# Side-chain replacements in a nanobody designed against an HPt domain

## The sequences and the site

The target was an HPt domain-containing protein from Bacteroidota: MDSKKLFDLANLSEMLGGDKNAIYQMVKIFLQATPESMNELNICYKKNDLNGVSKLAHKLKSSIDIFCVNDIKQDIRRLENNTRDNINIDELPDLVQKINTILTLAIEQVKAEKEVLNKEFLQNENAQKV

The starting binder was a nanobody (VHH): QVQLVESGGGLVQAGGSLRLSCAASGFTVSTTDAWWYRQAPGKEREWVAAILPTDDDTWYADSVKGRFTISRDNAKNTVYLQMNSLKPEDTAVYYCNVMVRERGGWLDNYWGQGTQVTVSA

The predicted pose of the binder on its target:
């Protein structure tokens, strides 16, 4: 049974001063935007649009760093750089596959964490407004 | 071309077991990520389990850990979901999904038609 956590909210929490509402909103944004960026990257890759892949990898790099999806930090950078510079193109299928797999798993784990945060948020709102 | 055929769903009492199958054609499952999702009426689709192409690395949603096992039989080109200790909360249509790598890169997620699992109290 794999219990490995693929993300960590510690960096985000430090950036937001521990503000649980702000963390929740950033988690919502991540879950809305990251799958779209990953899909756009895959479309660019299918078209052999290396410039497009590099731009989307750059965008995803920020989300990966902020959510500490550490297993693919180096892969996203290598994908960005190699497609920008048109080097090591034979490595792209494996890079794209690994990034898709790990990021999809991380997204699912973040969805589960969002539900935990949502319950805490709603409980705090009700307690304060009673 | 690419086809996924799910089977093995049905009605079972709580505590029971079912094994779902996802038979693939048009590609080889040994080289793809394979995923199980489920969707209960009126709810959003929920991820259940995944098996990765190398080392048969497996991943599970917290709600099914220890009860469900995803596996792959490359000789039969089939992915399985063994579901034990079933609960009424597991009632849903279960879908398999594969991410197929084709010429020039990876393309699309393919979905099966779904198989109904109903767990009675």
């Amino acid at each position: 049974m794999d219990s490995k956590k693929l993300f960590d909210l510690a960096n985000l929490s430090e950036m937001l001063g521990g503000d649980k509402n702000a963390i929740y909103q950033m988690v919502k944004i991540f879950l809305q935007a990251t799958p779209e960026s990953m899909n756009e990257l895959n479309i660019c890759y299918k078209k052999n649009d290396l410039n497009g892949v590099s731009k989307l990898a750059h965008k995803l790099k920020s989300s990966i760093d902020i959510f500490c999806v550490n297993d693919i930090k180096q892969d996203i950078r290598r994908l960005e750089n190699n497609t920008r510079d048109n080097i090591n193109i034979d490595e792209l299928p494996d890079l794209v596959q690994k990034i898709n797999t790990i990021l999809t798993l991380a997204i699912e784990q973040v969805k589960a964490e969002k539900e935990v945060l949502n319950k805490e948020f709603l409980q705090n709102e009700n307690a304060q407004k009673v | 071309q690419v086809q996924l055929v799910e089977s093995g769903g049905g009605l079972v009492q709580a505590g029971g077991s079912l094994r779902l199958s996802c038979a693939a054609s048009g590609f080889t499952v040994s080289t793809t990520d394979a995923w199980w999702y489920r969707q209960a009426p009126g709810k959003e689709r929920e991820w259940v389990a995944a098996i990765l192409p190398t080392d048969d690395d497996t991943w599970y949603a917290d709600s099914v850990k220890g009860r469900f096992t995803i596996s792959r039989d490359n000789a039969k080109n089939t992915v399985y979901l063994q579901m034990n200790s079933l609960k009424p909360e597991d009632t849903a249509v279960y879908y398999c999904n594969v991410m197929v790598r084709e010429r020039g890169g990876w393309l699309d997620n393919y979905w099966g038609q779904g198989t109904q699992v109903t767990v009675s109290a």

Residues were numbered sequentially along each chain, without an antibody numbering scheme. All structures and effects on binding were computed, and none was measured.

The site was mainly helical, running from target P93 to E108 and extending to a loop near the N-terminus. Binder R101, in CDR3, lay against target P93 and Q97, forming a salt bridge with D94 and a hydrogen bond to Q97. Binder D33 hydrogen-bonded to target T101, against which binder L52 also rested. Three binder tryptophans surrounded target L105, with W35 also reaching T104, W47 reaching E108, and W59 reaching K4 and L6. Binder K65 touched target M1.

Each candidate carried one replacement in the binder and was compared with the parent sequence, the best design up to that point.

## Candidate 1: L52->Y

With L52->Y in CDR2, the modelled interface deteriorated sharply. The leucine had packed against target T101, whereas the tyrosine candidate could not be placed reliably on the target. The larger, more rigid ring may have lacked room beside the helix.

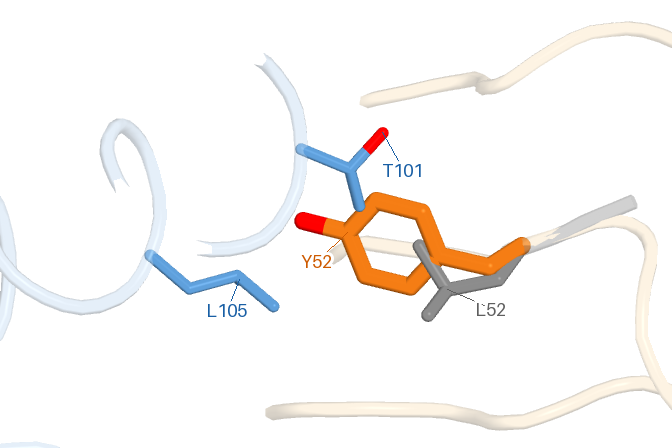
L52->Y is overlaid on the parent's pose near target T101 and L105, with the old side chain gray, the new one orange and target residues blue. In every panel, a dashed line is a polar contact in that particular model; some don't hold up in repeat predictions, and the text doesn't count them.

## Candidate 2: D57->H

Predicted affinity fell with D57->H, also in CDR2. Neither the acidic aspartate nor the bulkier histidine touched the target consistently, so the contacts left the loss unexplained.

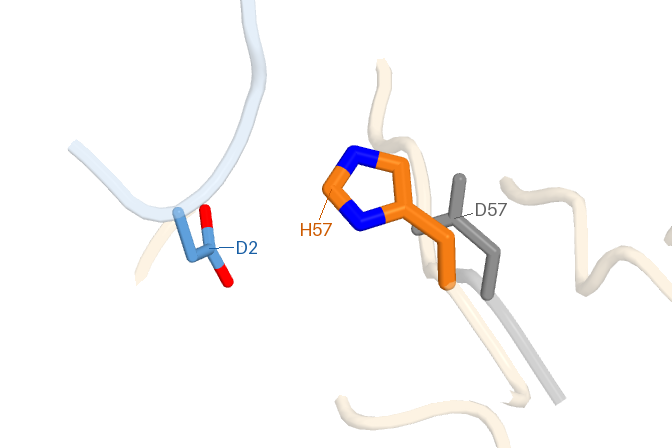
The D57->H replacement is shown with target D2.

## Candidate 3: D33->N

D33->N, in CDR1, was predicted to impair binding severely. Asparagine kept both the packing and the hydrogen bond that aspartate had made with target T101. Since the two side chains are nearly the same shape, the negative charge may have mattered, perhaps by making a stronger hydrogen-bond acceptor.

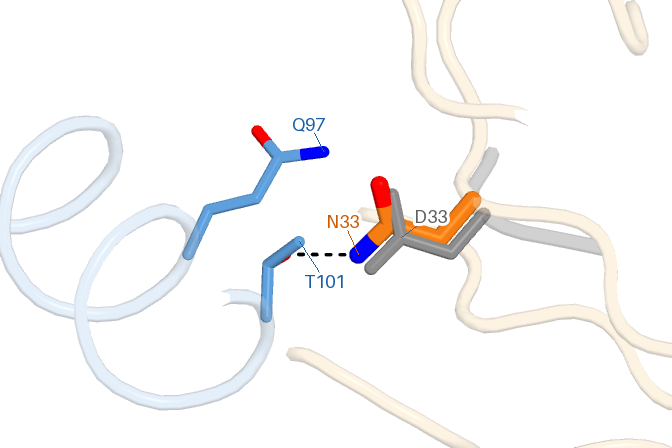
D33->N is drawn beside target Q97 and T101.

## Candidate 4: P53->S

The modelled interface improved with P53->S in CDR2, and this candidate became the parent sequence. Proline had made no persistent contact, while serine grazed target Q97 and the neighbouring binder L52 gained packing against target L105. Removing the proline ring may have let the loop settle closer to the helix.

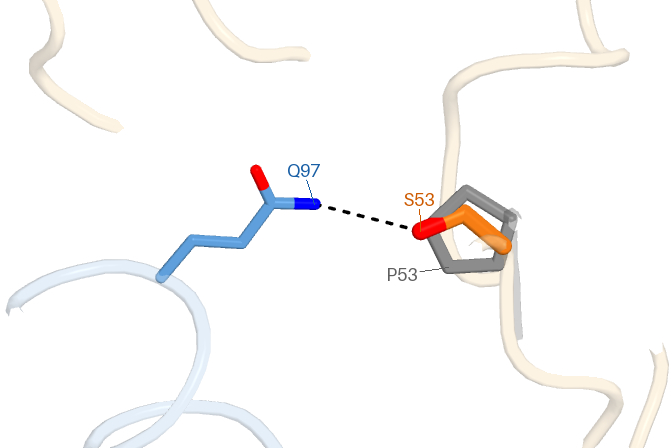
P53->S appears with target Q97.

## Candidate 5: R101->L

The CDR3 replacement R101->L caused a steep fall in predicted affinity. Leucine packed against target P93 and Q97, but could reproduce neither the arginine's salt bridge to D94 nor its hydrogen bond to Q97. Binder L107 also lost its packing on target Q97. Nonpolar contact was apparently a poor substitute for a charged group at this polar patch.

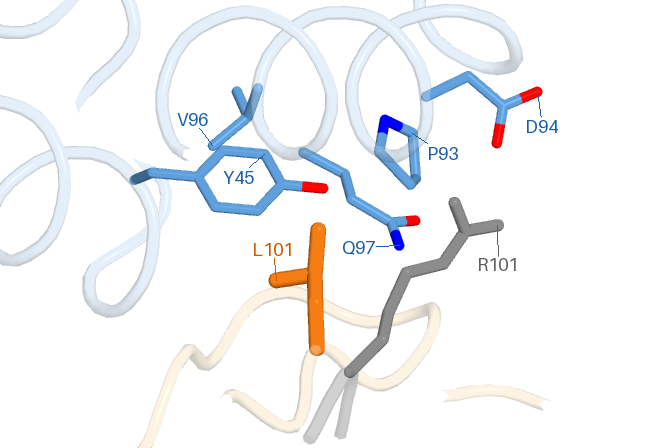
R101->L is shown among target Y45, P93, D94, V96 and Q97.

## Candidate 6: S53->G

S53->G was predicted to impair binding. The light touch on target Q97 disappeared, although binder G105 gained a backbone hydrogen bond to target Y45. Serine had thus outperformed both proline and glycine, possibly because it offered a small side chain with intermediate backbone freedom.

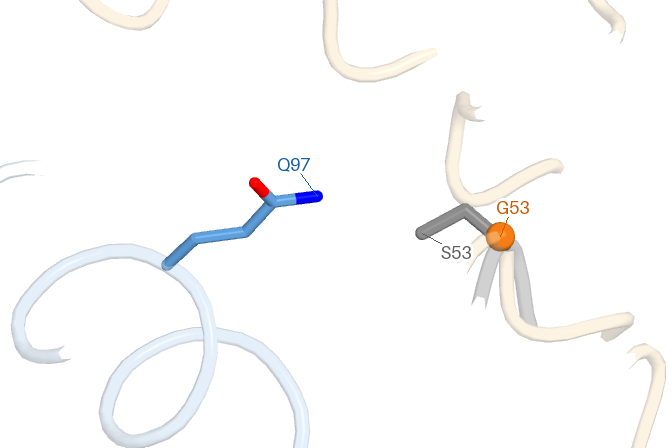
S53->G is drawn near target Q97.

## Candidate 7: L107->I

The modelled interface deteriorated after L107->I in CDR3. Leucine had packed against target Q97 and N100, but isoleucine reached only Q97, and new packing of binder M99 on target T104 did not compensate. Branching closer to the backbone probably suited this surface less well.

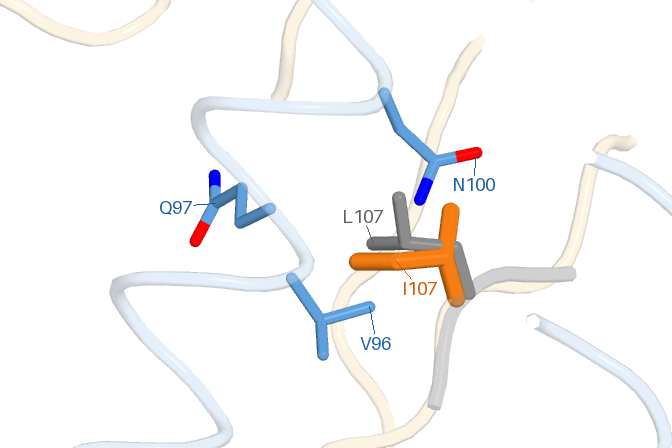
L107->I is shown with target V96, Q97 and N100.

## Candidate 8: D33->N

Introduced again, now alongside S53, D33->N lowered predicted affinity greatly. The parent's aspartate hydrogen-bonded to target T101, whereas this time the asparagine candidate had no dependable pose. The preference for the carboxylate over the amide therefore held in both backgrounds.

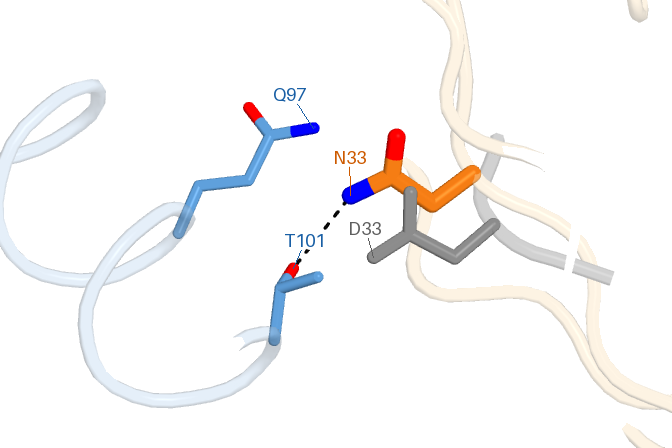
D33->N in the S53 background appears with target Q97 and T101.

## Candidate 9: D108->E

Predicted affinity rose with D108->E in CDR3, which was carried forward. Both acids formed a salt bridge with target K46, and binder R101 now also packed against target D94. Glutamate's extra methylene may have let the loop hold the lysine while sitting more favourably elsewhere.

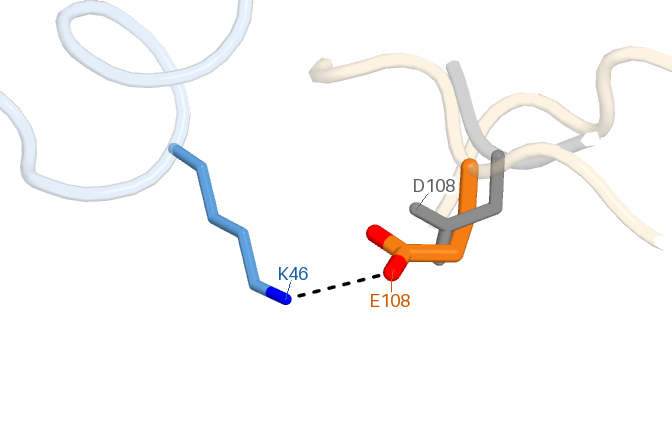
The binder's D108->E replacement is shown with target K46.

## Candidate 10: L52->G

L52->G made the modelled interface deteriorate markedly. Leucine had packed on target T101 and L105; without it, the nanobody adopted a different pose, in which the glycine merely brushed target K46. Together with the tyrosine result, this suggested that the position needed a nonpolar side chain of moderate size.

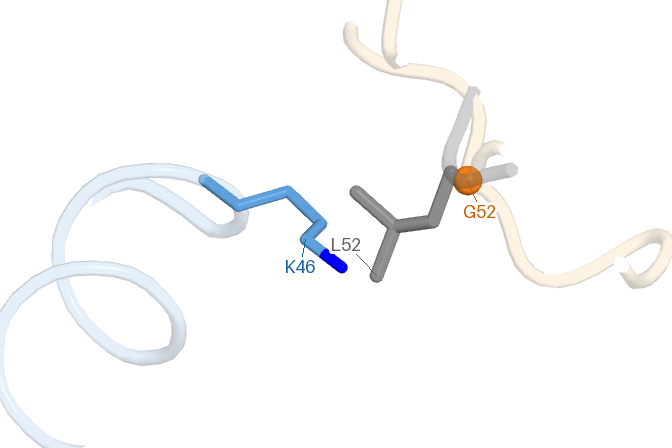
L52->G is shown near target K46, with the parent binder overlaid on the new pose.

## Candidate 11: T58->L

Predicted affinity was essentially unchanged by T58->L in CDR2, and threonine was retained. Neither residue made lasting contact with the target, so the added hydrophobic surface seemingly had nothing to pack against.

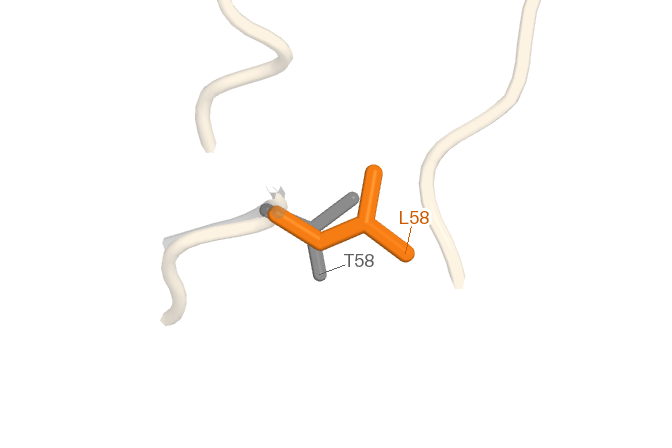
T58->L is shown with no target residue close enough to draw.

## Candidate 12: W35->N

The CDR1 replacement W35->N was predicted to impair binding. The indole had covered target T104 and L105, whereas the small, polar asparagine made no steady contact. Binder R101 also lost its packing against target D94. A broad aromatic face was probably better suited to burying this part of the helix.

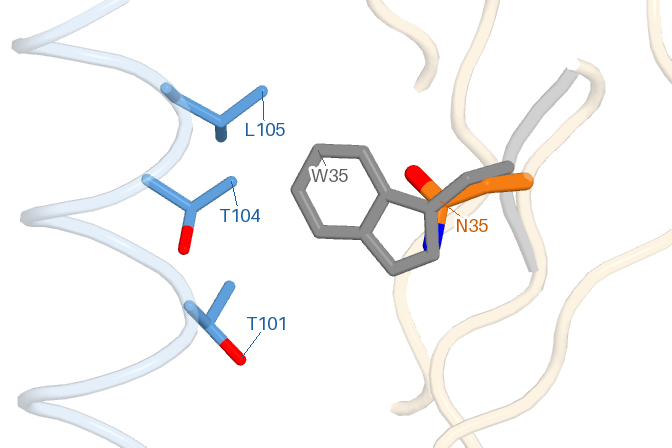
W35->N is drawn with target T101, T104 and L105.

## Candidate 13: A50->P

Predicted affinity fell sharply with A50->P at the start of CDR2. Alanine had only just touched target L105, yet the proline candidate yielded no trustworthy pose. Proline lacks a backbone hydrogen-bond donor and may have distorted the strand beside the binder's contact residues.

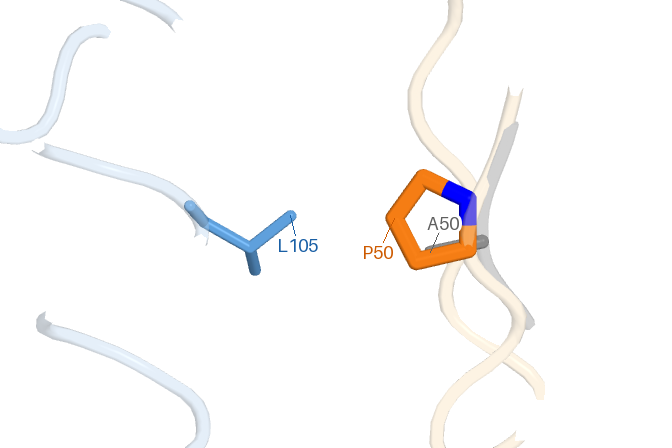
A50->P is overlaid on the parent's pose near target L105.

## Candidate 14: G105->D

G105->D, in CDR3, was predicted to impair binding substantially. Glycine had lain lightly against target Y45 and P93. Aspartate packed on P93, but binder W106 lost its packing on target Y45, as did binder R101 on target D94. A charged side chain in this close approach may have displaced the surrounding loop.

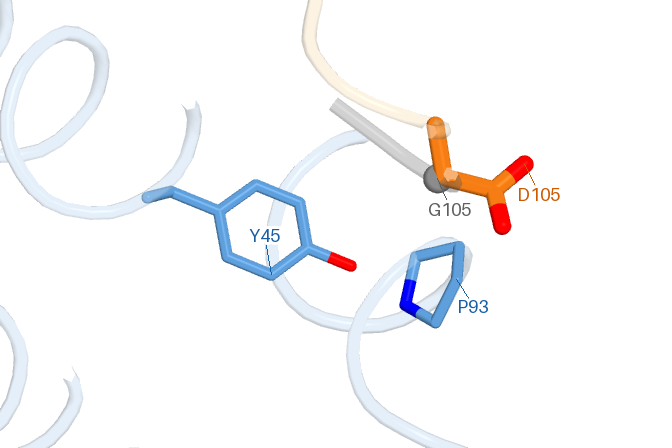
The binder's G105->D replacement appears with target Y45 and P93.

## Candidate 15: G104->P

The modelled interface deteriorated severely with G104->P in CDR3. Glycine had skimmed target Y45, and with proline no pose could be assigned with confidence. The loop may have needed backbone angles that glycine allows and proline excludes.

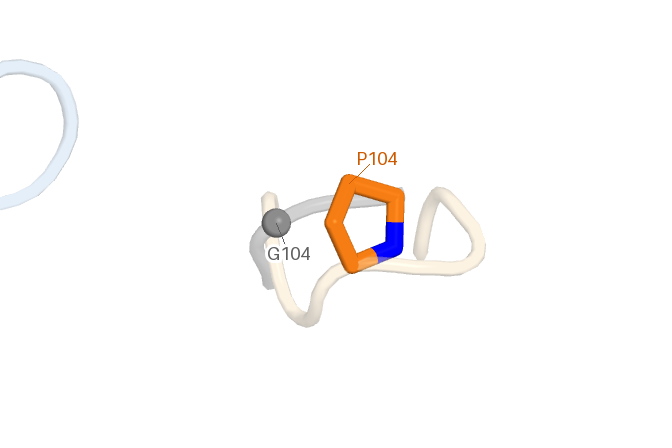
The binder's G104->P replacement is shown with no target residue close enough to draw.

## Candidate 16: D57->S

D57->S was predicted to improve binding and entered the parent sequence. Like aspartate, serine made no regular contact with the target, so the gain had no visible source at the interface. Removing the acid could not alone account for it, because histidine had done that and fared worse than aspartate.

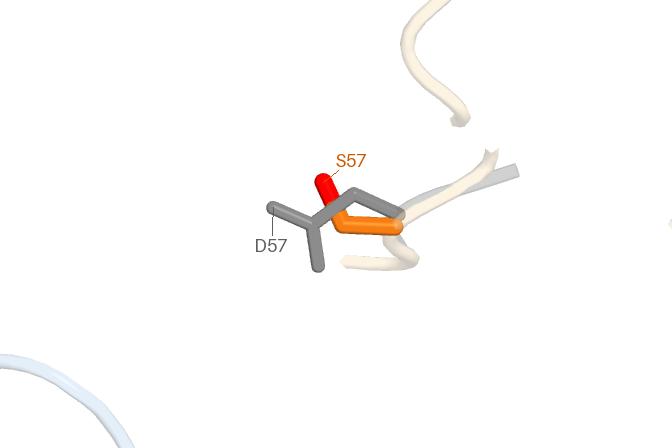
D57->S is shown without target residues, none being near enough to draw.

## Candidate 17: T54->S

The modelled interface stayed much the same after T54->S in CDR2, so threonine was kept. Neither side chain engaged the target steadily, and the lost methyl group appeared to matter little.

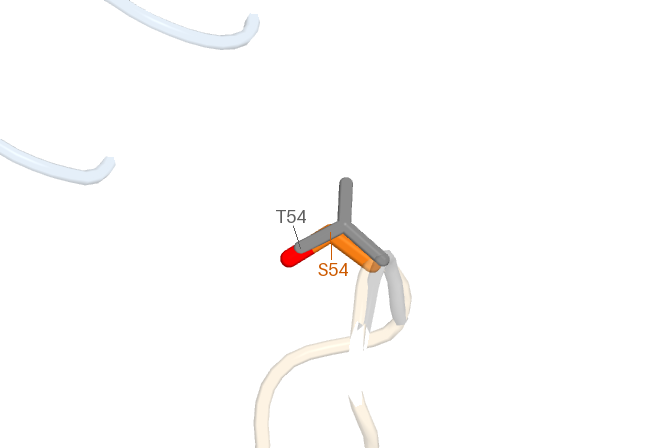
T54->S appears with no target residue within drawing range.

## The final design

The best design combined P53->S, D108->E and D57->S: QVQLVESGGGLVQAGGSLRLSCAASGFTVSTTDAWWYRQAPGKEREWVAAILSTDDSTWYADSVKGRFTISRDNAKNTVYLQMNSLKPEDTAVYYCNVMVRERGGWLENYWGQGTQVTVSA

Its interface was modelled with confidence, and its predicted affinity was far above that of the starting nanobody.

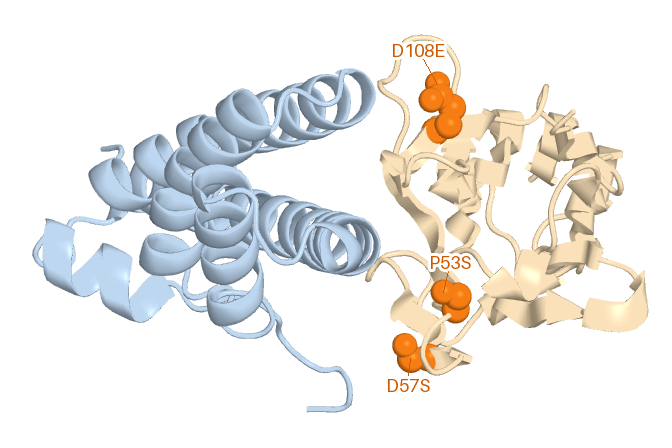
The final complex is shown with the target pale blue, the binder pale orange and the side chains differing from the start as orange spheres.

## What the target asked of a binder

The predictions favoured nonpolar cover around target L105, supplied by binder W35, W47, L52 and W59, although W47 and W59 were never varied. Binder position 35 did better with tryptophan than with a small polar residue, and position 52 preferred leucine to either a large ring or no side chain.

Around this patch, the models favoured charged binder residues with matching partners: aspartate at 33 for target T101, arginine at 101 for target D94 and Q97, and glutamate at 108 for target K46. In CDR3, binder L107 fitted against target Q97 and N100, while binder W106, also untested, packed on target Y45 and K46. Serine was the best residue tried at binder positions 53 and 57, and positions 54 and 58 tolerated the single replacement tried at each.

The predictions argued against neutralising binder D33 or R101, changing the branching of binder L107, placing proline at binder positions 50 or 104, or putting an acid in place of binder G105. Even residues that scarcely touched the target appeared to matter, probably by shaping the loops that carried the main contacts.